# Designing a minibinder against an archaeal HicA toxin

The target is a HicA-family addiction module toxin from a Nitrososphaeria archaeon, and the binder is a 66-residue miniprotein. All structures and binding outcomes here are computed predictions, and none comes from an experiment.

Target sequence: MSRLPNLSARDVAKRLHKLCFKKERQKGSRLTLGRSTGEKVTLPVHCDRELSRGVMKQVINLLEDRFNYTRPEAIEFLRTGRPLKIDCPLTY

Starting binder: GILYLVSREQRDEVKRRFKEFKSPEDFIRWFLKFMGAEEPENVEGKKVKLIVDPDDDDLLWVGIND

Co-folded model of the target and the binder:
Amino acid sequence: MSRLPNLSARDVAKRLHKLCFKKERQKGSRLTLGRSTGEKVTLPVHCDRELSRGVMKQVINLLEDRFNYTRPEAIEFLRTGRPLKIDCPLTY
Amino acid sequence: GILYLVSREQRDEVKRRFKEFKSPEDFIRWFLKFMGAEEPENVEGKKVKLIVDPDDDDLLWVGIND
């Protein structure tokens, strides 16, 4: 029911950084963030414009599928930047 | 324009070099090689800036715009 937040790629990268995503590579305007457990997100980084609804839905789906957030929890996390649990896998 | 995310390990060197370069074109050429990014063939007339998140020192972005 909650409306999707209006976030830029920089905003989403900041949110995912709190879940221990880091830069894997960047090719032109395509930035790939990854986590040691294998999760990946590719974001378009043209200026500070808001991301499309399609990209935002992909991020929300990842949070639901890999971090066990409900959809409202994923939306709230994206809005506030406050993760439900900081679960950063240790690098071996 | 394109935004480039700078990793934590490279952040201090990018900041230091930004203060050293005399022209945006020289910085942009160095920066793209340093980041391992594909170089554009023409950087003339492009502008560059550092974007620092005041709440999160781990994130540094470089904006390159026409």
């Amino acid at each position: 029911m909650s409306r999707l937040p209006n976030l830029s790629a920089r905003d989403v990268a900041k949110r995912l950084h709190k879940l221990c995503f880091k830069k894997e590579r960047q090719k032109g305007s395509r930035l790939t963030l990854g986590r040691s457990t294998g999760e990946k997100v590719t974001l378009p980084v043209h200026c500070d414009r808001e991301l499309s609804r399609g990209v935002m839905k992909q991020v929300i789906n990842l949070l639901e599928d890999r971090f066990n957030y409900t959809r409202p929890e994923a939306i709230e996390f994206l809005r506030t930047g406050r993760p439900l649990k900081i679960d950063c896998p240790l690098t071996y | 324009g394109i935004l480039y995310l700078v990793s934590r390990e490279q952040r201090d060197e990018v900041k230091r070099r930004f203060k050293e370069f005399k022209s945006p074109e020289d910085f942009i050429r160095w920066f793209l090689k340093f980041m391992g990014a594909e170089e554009p063939e023409n950087v003339e007339g492009k502008k560059v800036k550092l974007i620092v998140d005041p709440d999160d020192d781990d994130l540094l972005w470089v904006g390159i715009n026409d």

The binder's first strand lies along the target. Gly1, Leu3 and Leu5 make backbone hydrogen bonds that reach target Cys47, Val45, Gln26 and Lys23, while Ile2 and Tyr4 rest against target Gly28, Ser29 and Gln26. A second patch meets a target helix. There, binder Ile51 and Trp61 lie against target Arg10, Asp53 forms a salt bridge with target Lys14, and Asp58 and Leu59 touch target His17.

Each variant is built on the running best, which is initially this design, and compared with it.

## 1. Positions 3, 35 and 37

The mutations are leucine 3 to aspartate, methionine 35 to glutamine and alanine 37 to glutamate. Strand residue Leu3 lies against target Arg10 and Cys47, helical Met35 grazes target Lys23, and loop residue Ala37 has no stable contact.

Predicted affinity rises, making this the running best. Asp3 forms a salt bridge with target Arg10, though the backbone bond to Val45 drops out. Gln35 hydrogen-bonds to target Lys23, and Glu37 meets target Lys27 and bonds to the Gly28 backbone. Acidic and polar groups plausibly suit this basic surface, but their separate contributions are unknown.

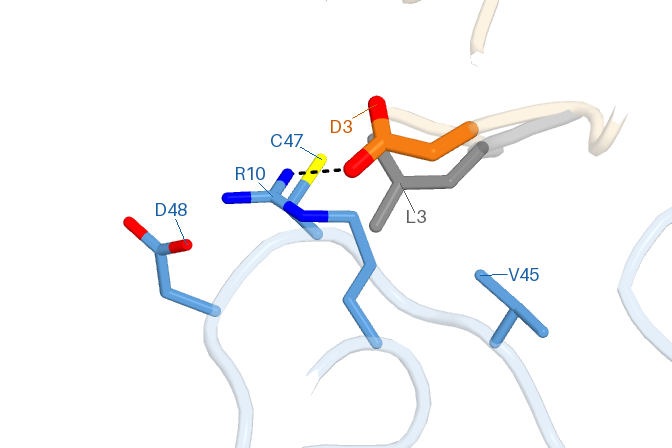
Leucine 3 to aspartate near target Arg10, Val45 and Cys47, with the old side chain gray, the new one orange and target residues blue. The close-ups each come from a single predicted structure, whose polar contacts are dashed; the text follows the consensus of the predictions, so the two can differ.

## 2. Positions 11, 19 and 46

This variant changes arginine 11 to isoleucine and lysine 19 to proline in the first helix, and lysine 46 to leucine in a loop. None of these binder residues steadily touches the target.

The result is a predicted gain, and all three are carried forward. The replacements make no stable contacts either, so contacts do not explain it. Shedding positive charge may help against a basic target.

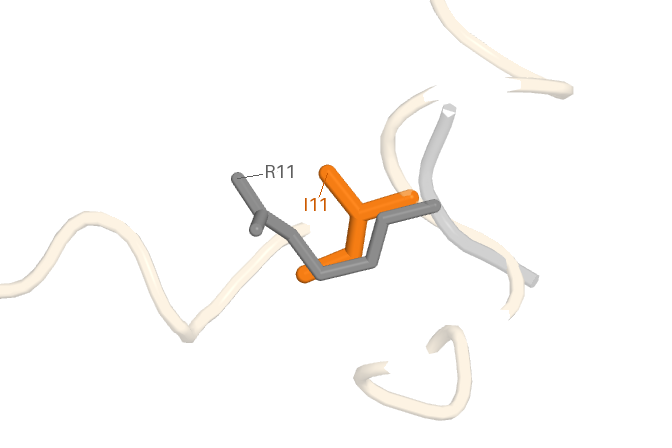
Arginine 11 to isoleucine, with no target residue close enough to draw.

## 3. Positions 2, 5 and 33

Here the binder changes isoleucine 2 to arginine, leucine 5 to tyrosine and lysine 33 to glutamate. Ile2 rests on target Gly28 and Ser29, Leu5 sits against target Lys23 and Leu31, and helical Lys33 is off the interface.

Predicted affinity falls sharply. Tyr5 additionally reaches target Leu33, but Arg2 loses target Ser29, Asp3 no longer packs against target Arg10, and Glu33 gains nothing. Larger side chains may unseat the strand.

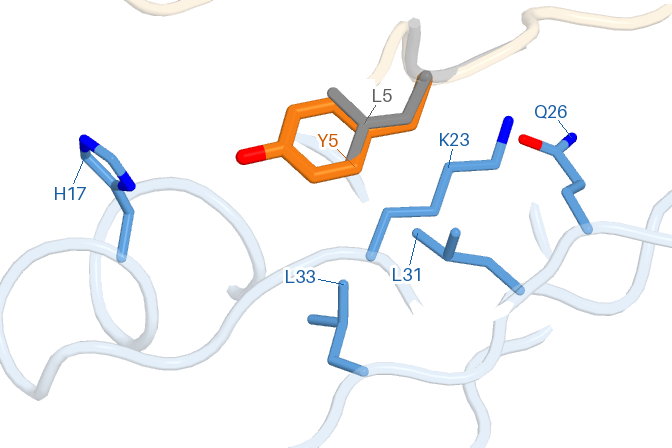
Leucine 5 to tyrosine among target Lys23, Gln26, Leu31 and Leu33.

## 4. Positions 7, 53 and 59

Three loop residues change: serine 7 to alanine, aspartate 53 to glutamate and leucine 59 to isoleucine. Ser7 brushes target Lys23, Asp53 pairs with target Lys14, and Leu59 lies against target Lys14 and His17.

Predicted affinity is lower. All these contacts survive, leaving no clear explanation, though side-chain length and branching may matter beside the target helix.

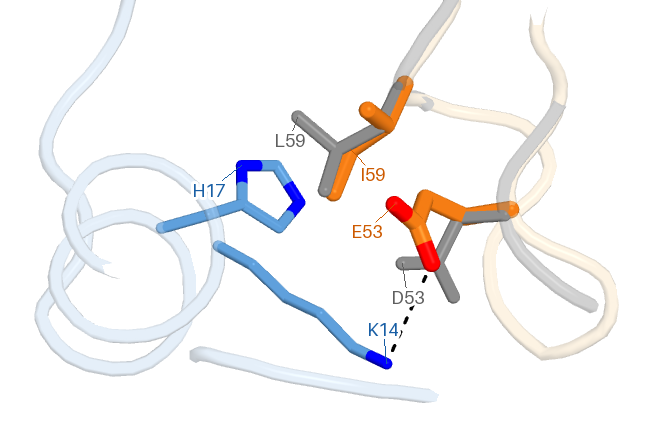
Leucine 59 to isoleucine and aspartate 53 to glutamate beside target Lys14 and His17.

## 5. Positions 3, 59 and 61

The variant combines aspartate 3 to glutamine, leucine 59 to threonine and tryptophan 61 to arginine. Asp3 pairs with target Arg10, Leu59 covers target Lys14 and His17, and Trp61, on the third strand, contacts target Arg10, Ala13, Leu31 and Val45.

A large predicted loss follows, and the binder has no reliable placement. Removing an acid and a broad ring while putting positive charge near target Arg10 is a likely cause.

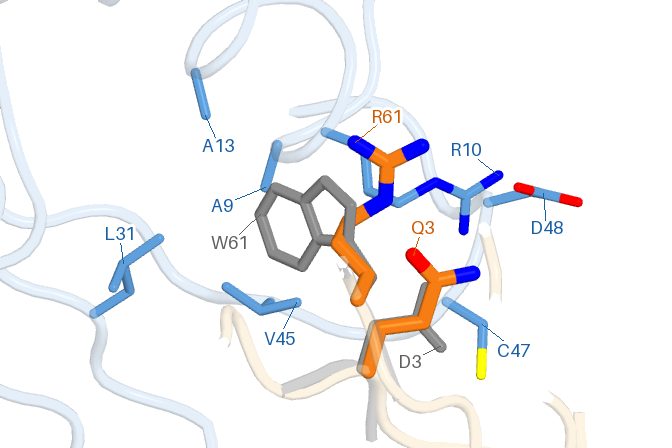
Aspartate 3 to glutamine and tryptophan 61 to arginine, overlaid on the earlier pose near target Arg10, Ala13, Leu31 and Val45.

## 6. Positions 5, 37 and 53

The mutations are leucine 5 to phenylalanine, glutamate 37 to glycine and aspartate 53 to leucine. Leu5 touches target Lys23 and Leu31, while the two acids meet target Lys27 and Lys14, respectively.

Predicted affinity is far lower. The binding pose is too uncertain to interpret, but both lysines lose acidic partners, and the ring may crowd the strand.

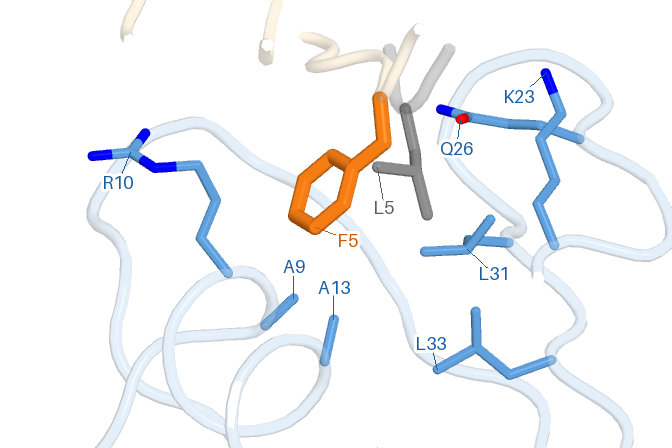
Leucine 5 to phenylalanine, overlaid on the earlier pose near target Lys23, Leu31 and Leu33.

## 7. Positions 2, 37 and 53

This variant takes isoleucine 2 to histidine, glutamate 37 to glutamine and aspartate 53 to tryptophan. Ile2 contacts target Gly28 and Ser29, Glu37 meets target Lys27 and Gly28, and Asp53 pairs with target Lys14.

The predicted loss is large. His2 keeps its neighbors, but Gln37 leaves target Lys27 and bonds only to target backbone, at Gln26 and Gly28. Trp53 touches target Lys14 without a salt bridge, and Asp3 loses its packing against target Arg10. Neutral contacts seem to be poor substitutes for charged ones.

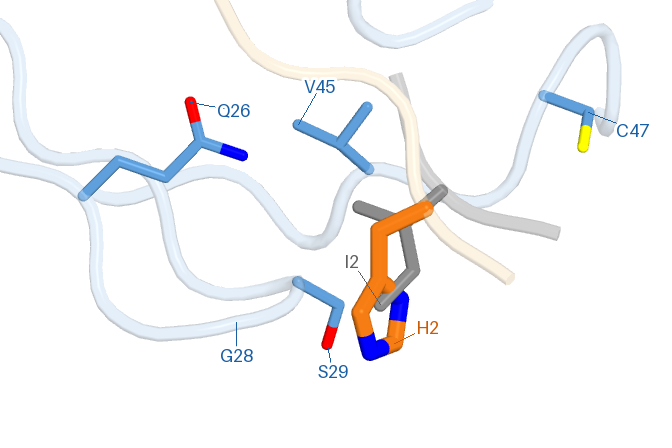
Isoleucine 2 to histidine near target Gly28 and Ser29.

## 8. Positions 1, 3 and 37

The changes are glycine 1 to leucine, aspartate 3 to asparagine and glutamate 37 to tyrosine. Terminal Gly1 now only skims target Val45, His46 and Cys47, while Asp3 and Glu37 engage target Arg10 and Lys27.

Predicted affinity drops steeply. Leu1 bonds to the backbone of target Cys47, Asn3 bonds to target Val45 and Asp48, and Tyr37 rests against target Gln26. These additions apparently cannot make up for leaving target Arg10 and Lys27.

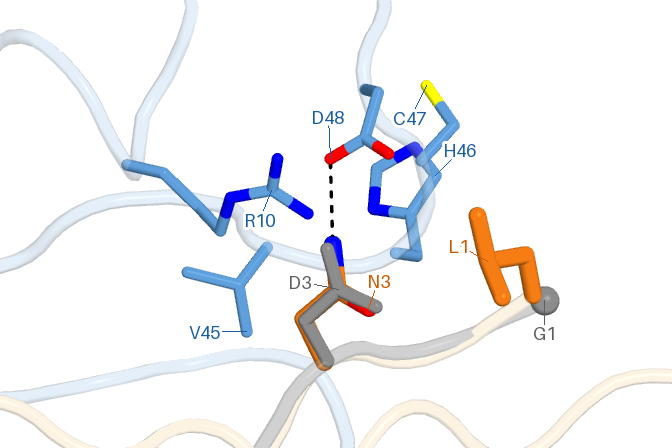
Aspartate 3 to asparagine and glycine 1 to leucine near target Arg10, Cys47 and Asp48.

## 9. Positions 63, 65 and 66

At the binder's C-terminal end, the mutations are glycine 63 to serine, asparagine 65 to tyrosine and aspartate 66 to asparagine. None of the old residues has a lasting target contact.

Predicted affinity is higher, and this becomes the running best. Ser63 and Tyr65 only brush target Cys47, and Asn66 stays clear. However, Gly1 and Asp3 recover backbone bonds to target Cys47 and Val45. The altered third strand may help seat the first.

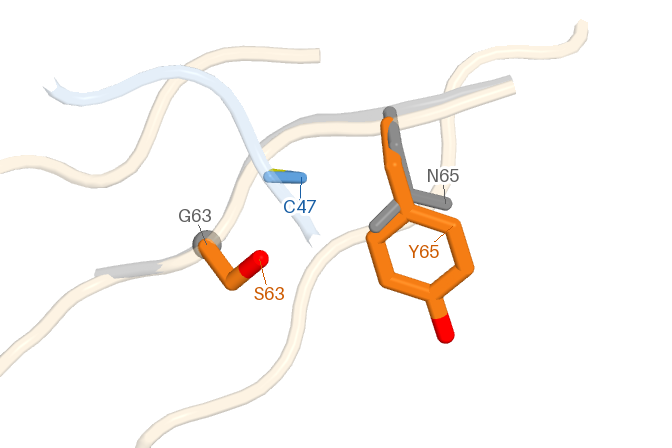
Asparagine 65 to tyrosine and glycine 63 to serine near target Cys47.

## 10. Positions 3, 61 and 63

This variant has aspartate 3 to alanine, tryptophan 61 to phenylalanine and serine 63 to alanine. Asp3 and Trp61 both engage target Arg10, with Trp61 also reaching target Ala13, Leu31 and Val45. Ser63 grazes target Cys47.

Predicted affinity falls. Ala3 keeps the backbone bonds but no salt bridge, and Phe61 retains only target Arg10. Binder Asp55 loses a salt bridge to target Lys14, while Tyr4 gains target Gly28. The smaller side chains probably leave the surface around Arg10 underfilled.

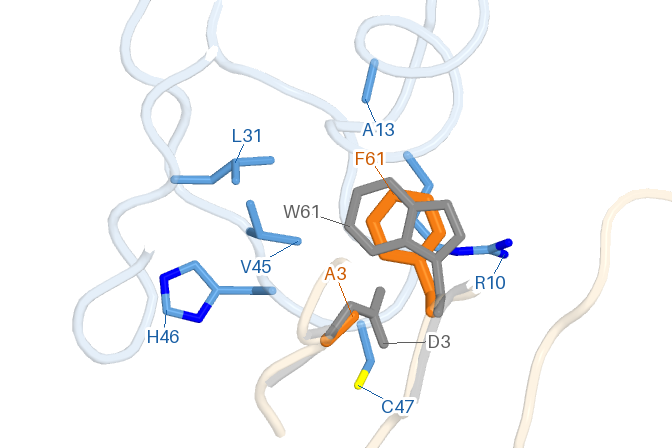
Aspartate 3 to alanine and tryptophan 61 to phenylalanine near target Arg10, Ala13, Leu31 and Val45.

## 11. Positions 53, 56 and 64

The mutations are aspartate 53 to asparagine, aspartate 56 to lysine and isoleucine 64 to methionine. Asp53 pairs with target Lys14, nearby Asp56 hydrogen-bonds to target His17, and Ile64 skims target Cys47.

A large predicted loss results. Asn53 hardly reaches target Lys14, Lys56 has no stable partner, and Met64 behaves like its predecessor. Asparagine is close to aspartate in shape, suggesting that this loop relies on negative charge.

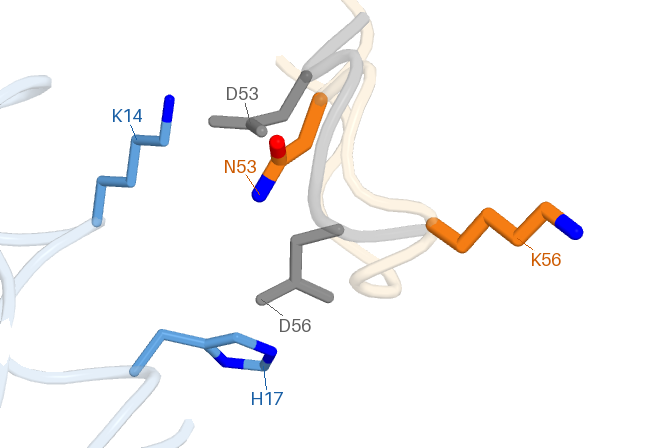
Aspartate 53 to asparagine and aspartate 56 to lysine near target Lys14 and His17.

## 12. Positions 3, 5 and 59

Here the changes are aspartate 3 to methionine, leucine 5 to tyrosine and leucine 59 to threonine. The old residues meet target Arg10, target Lys23 and Leu31, and target Lys14 and His17, respectively.

Predicted affinity is much lower. Met3 preserves packing and backbone bonds without the salt bridge, Tyr5 again adds target Leu33, and Thr59 only grazes target His17. Weaker contact with the target helix may outweigh the ring's added reach.

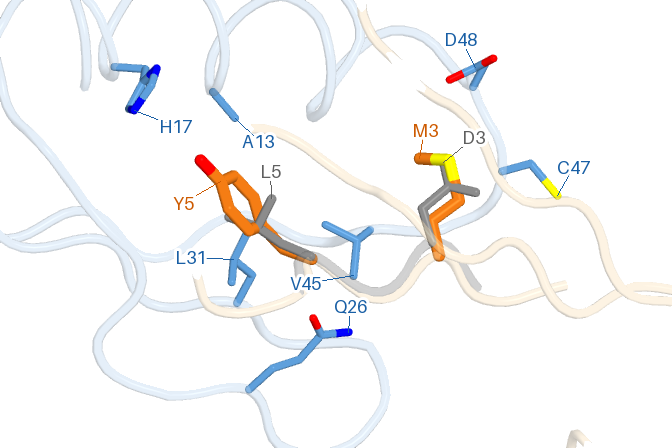
Aspartate 3 to methionine and leucine 5 to tyrosine near target Gln26, Leu31, Val45 and Cys47.

## 13. Positions 35, 37 and 56

The variant carries glutamine 35 to methionine, glutamate 37 to arginine and aspartate 56 to glycine. These residues currently hydrogen-bond to target Lys23, Gly28 and His17, respectively, and Glu37 also touches target Lys27.

Predicted affinity falls a long way. All those hydrogen bonds disappear, although Arg37 bonds to the backbone of target Gln26 and binder Asp57 gains a salt bridge to target Lys18. Charge reversal beside target Lys27 probably adds to the cost.

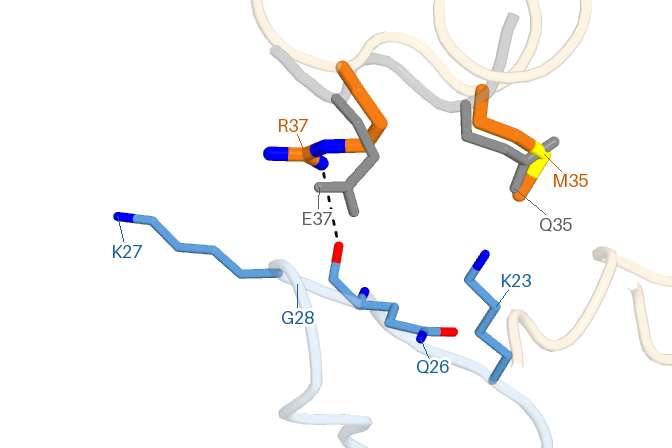
Glutamate 37 to arginine and glutamine 35 to methionine near target Lys23, Gln26, Lys27 and Gly28.

## 14. Positions 4, 53 and 59

The mutations are tyrosine 4 to leucine, aspartate 53 to tyrosine and leucine 59 to threonine. Tyr4 lies against target Gln26, Asp53 and Leu59 share target Lys14, and Leu59 also touches target His17.

This brings a large predicted loss. Leu4 keeps target Gln26, but Tyr53 only skims the target helix and Thr59 leaves it. Binder residues 1 to 3 also lose contacts, suggesting that the disturbance spans both patches.

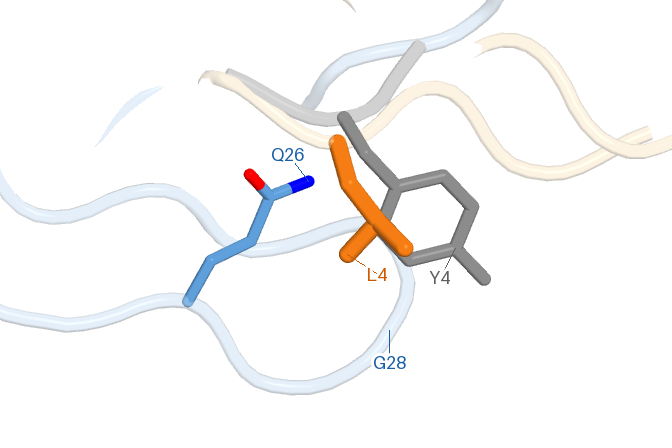
Tyrosine 4 to leucine near target Gln26 and Gly28.

## 15. Positions 2, 4 and 59

This variant combines isoleucine 2 to arginine, tyrosine 4 to serine and leucine 59 to valine. Ile2 and Tyr4 cover target Gln26, Gly28 and Ser29, while Leu59 contacts target Lys14 and His17.

Predicted affinity drops heavily, and no dependable pose emerges. Shorter side chains in both patches, together with added positive charge, could explain this.

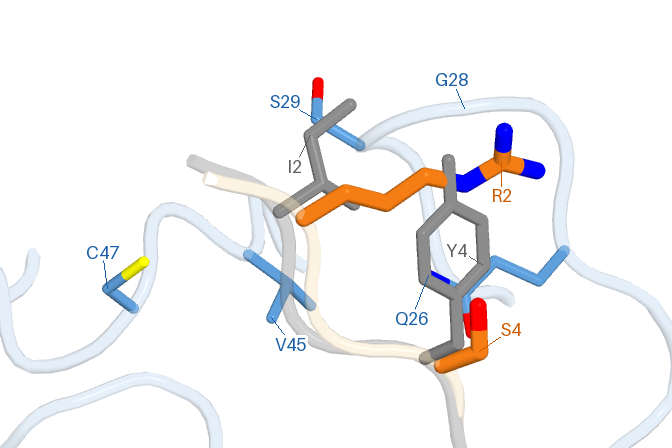
Isoleucine 2 to arginine and tyrosine 4 to serine near target Gln26, Gly28 and Ser29.

## 16. Positions 2, 5 and 7

The changes are isoleucine 2 to arginine, leucine 5 to tyrosine and serine 7 to proline. Ile2 touches target Gly28 and Ser29, Leu5 meets target Lys23 and Leu31, and Ser7 brushes that same lysine.

The predicted loss is severe. Tyr5 adds target Leu33 and Pro7 settles against target Lys23, but Arg2 loses target Ser29 and the backbone bonds to target Cys47 and Val45 vanish. As in variant 3, Arg2 with Tyr5 seems to dislodge the strand, and neither can be blamed alone.

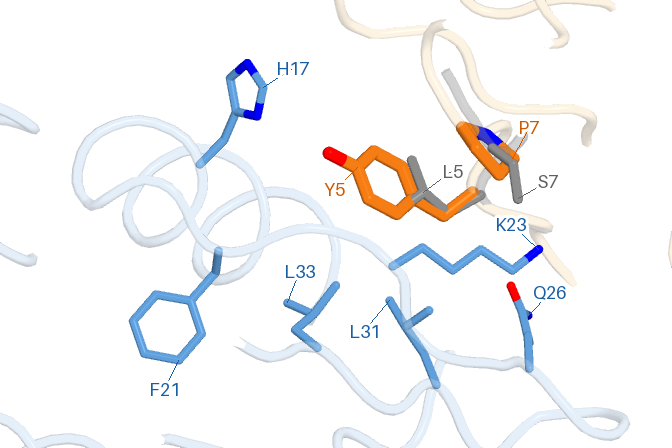
Leucine 5 to tyrosine and serine 7 to proline near target Lys23, Leu31 and Leu33.

## 17. Positions 2, 4 and 53

The mutations are isoleucine 2 to glycine, tyrosine 4 to tryptophan and aspartate 53 to glutamate. Ile2 rests on target Gly28 and Ser29, Tyr4 touches target Gln26, and Asp53 pairs with target Lys14.

Predicted affinity declines. Trp4 and Glu53 keep their partners, but Gly2 makes no stable contact, and the backbone bonds to target Cys47 and Val45 are lost. Glycine's flexibility may loosen this end of the strand.

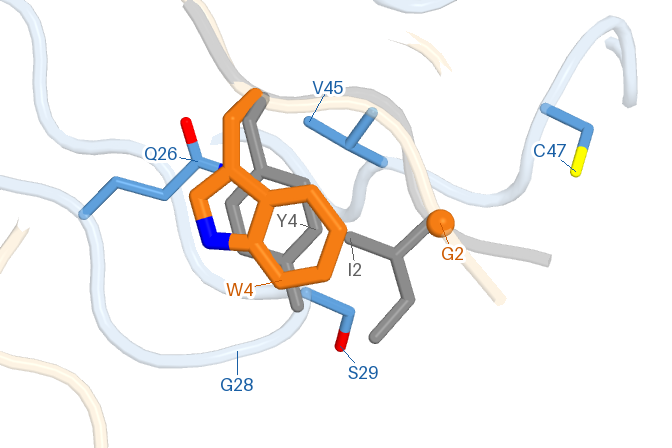
Isoleucine 2 to glycine and tyrosine 4 to tryptophan near target Gln26, Gly28 and Ser29.

## 18. Positions 53, 58 and 59

One loop receives aspartate 53 to glutamate, aspartate 58 to asparagine and leucine 59 to lysine. Asp53 pairs with target Lys14, Asp58 grazes target His17, and Leu59 touches both.

Predicted affinity is far lower. Glu53 makes no salt bridge, Asn58 has no stable contact, and Lys59 keeps only target His17. Because Glu53 holds the bridge in variants 4 and 17, its new neighbors are suspect, particularly a lysine that could repel target Lys14.

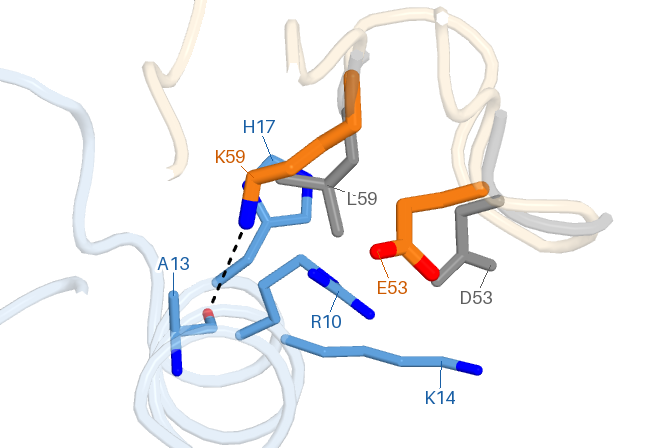
Leucine 59 to lysine and aspartate 53 to glutamate near target Lys14 and His17.

## 19. Positions 3, 37 and 54

The variant changes aspartate 3 to leucine, glutamate 37 to glycine and proline 54 to glutamate. Asp3 pairs with target Arg10, Glu37 meets target Lys27 and Gly28, and loop residue Pro54 has no steady partner.

The outcome is a predicted loss. Leu3 preserves packing and backbone bonds but cannot form a salt bridge, neither Gly37 nor Glu54 holds the target, and Trp61 loses target Val45. An acid away from the contact surface apparently cannot replace those facing basic residues.

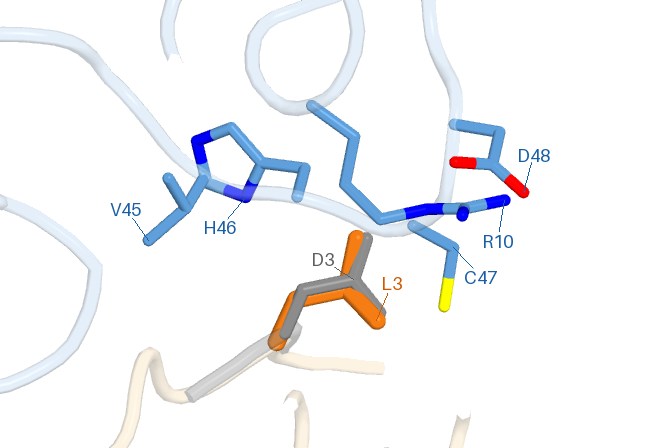
Aspartate 3 to leucine near target Arg10, Val45 and Cys47.

## The resulting design

The best design overall is variant 9, which also carries the mutations of variants 1 and 2. Its predicted affinity is far higher than that of the starting binder, and its interface is modelled with confidence.

Final binder: GIDYLVSREQIDEVKRRFPEFKSPEDFIRWFLKFQGEEEPENVEGLKVKLIVDPDDDDLLWVSIYN

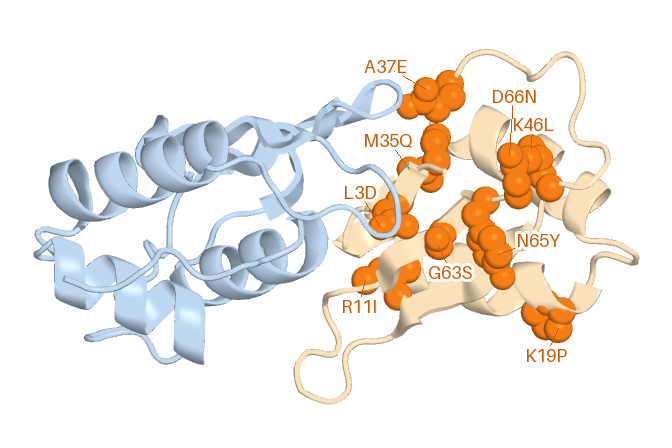
The final complex, with the target pale blue, the binder pale orange and side chains that differ from the start shown as orange spheres.

## What this target wants

Because mutations come in groups, preferences at single positions remain inferences. The predictions favor a well-seated first strand, with backbone bonds from binder positions 1, 3 and 5 to target Cys47, Val45, Gln26 and Lys23. Ile2, Tyr4 and Leu5 supply its packing, and the Ser63, Tyr65 and Asn66 combination may support it indirectly.

They also favor acidic and polar partners for the target's basic side chains: Asp3 for Arg10, Asp53 and Asp55 for Lys14, Asp56 for His17, Glu37 for Lys27 and Gln35 for Lys23. Nonpolar bulk completes the fit, with Ile51 against target Arg10, Leu59 across target Lys14 and His17, and Trp61 spanning target Arg10, Ala13, Leu31 and Val45.

The predictions argue against neutralizing the acids at binder positions 3, 37, 53 and 56, adding positive charge at the interface, placing an aromatic ring at position 5, or shrinking the side chains at positions 2, 59 and 61.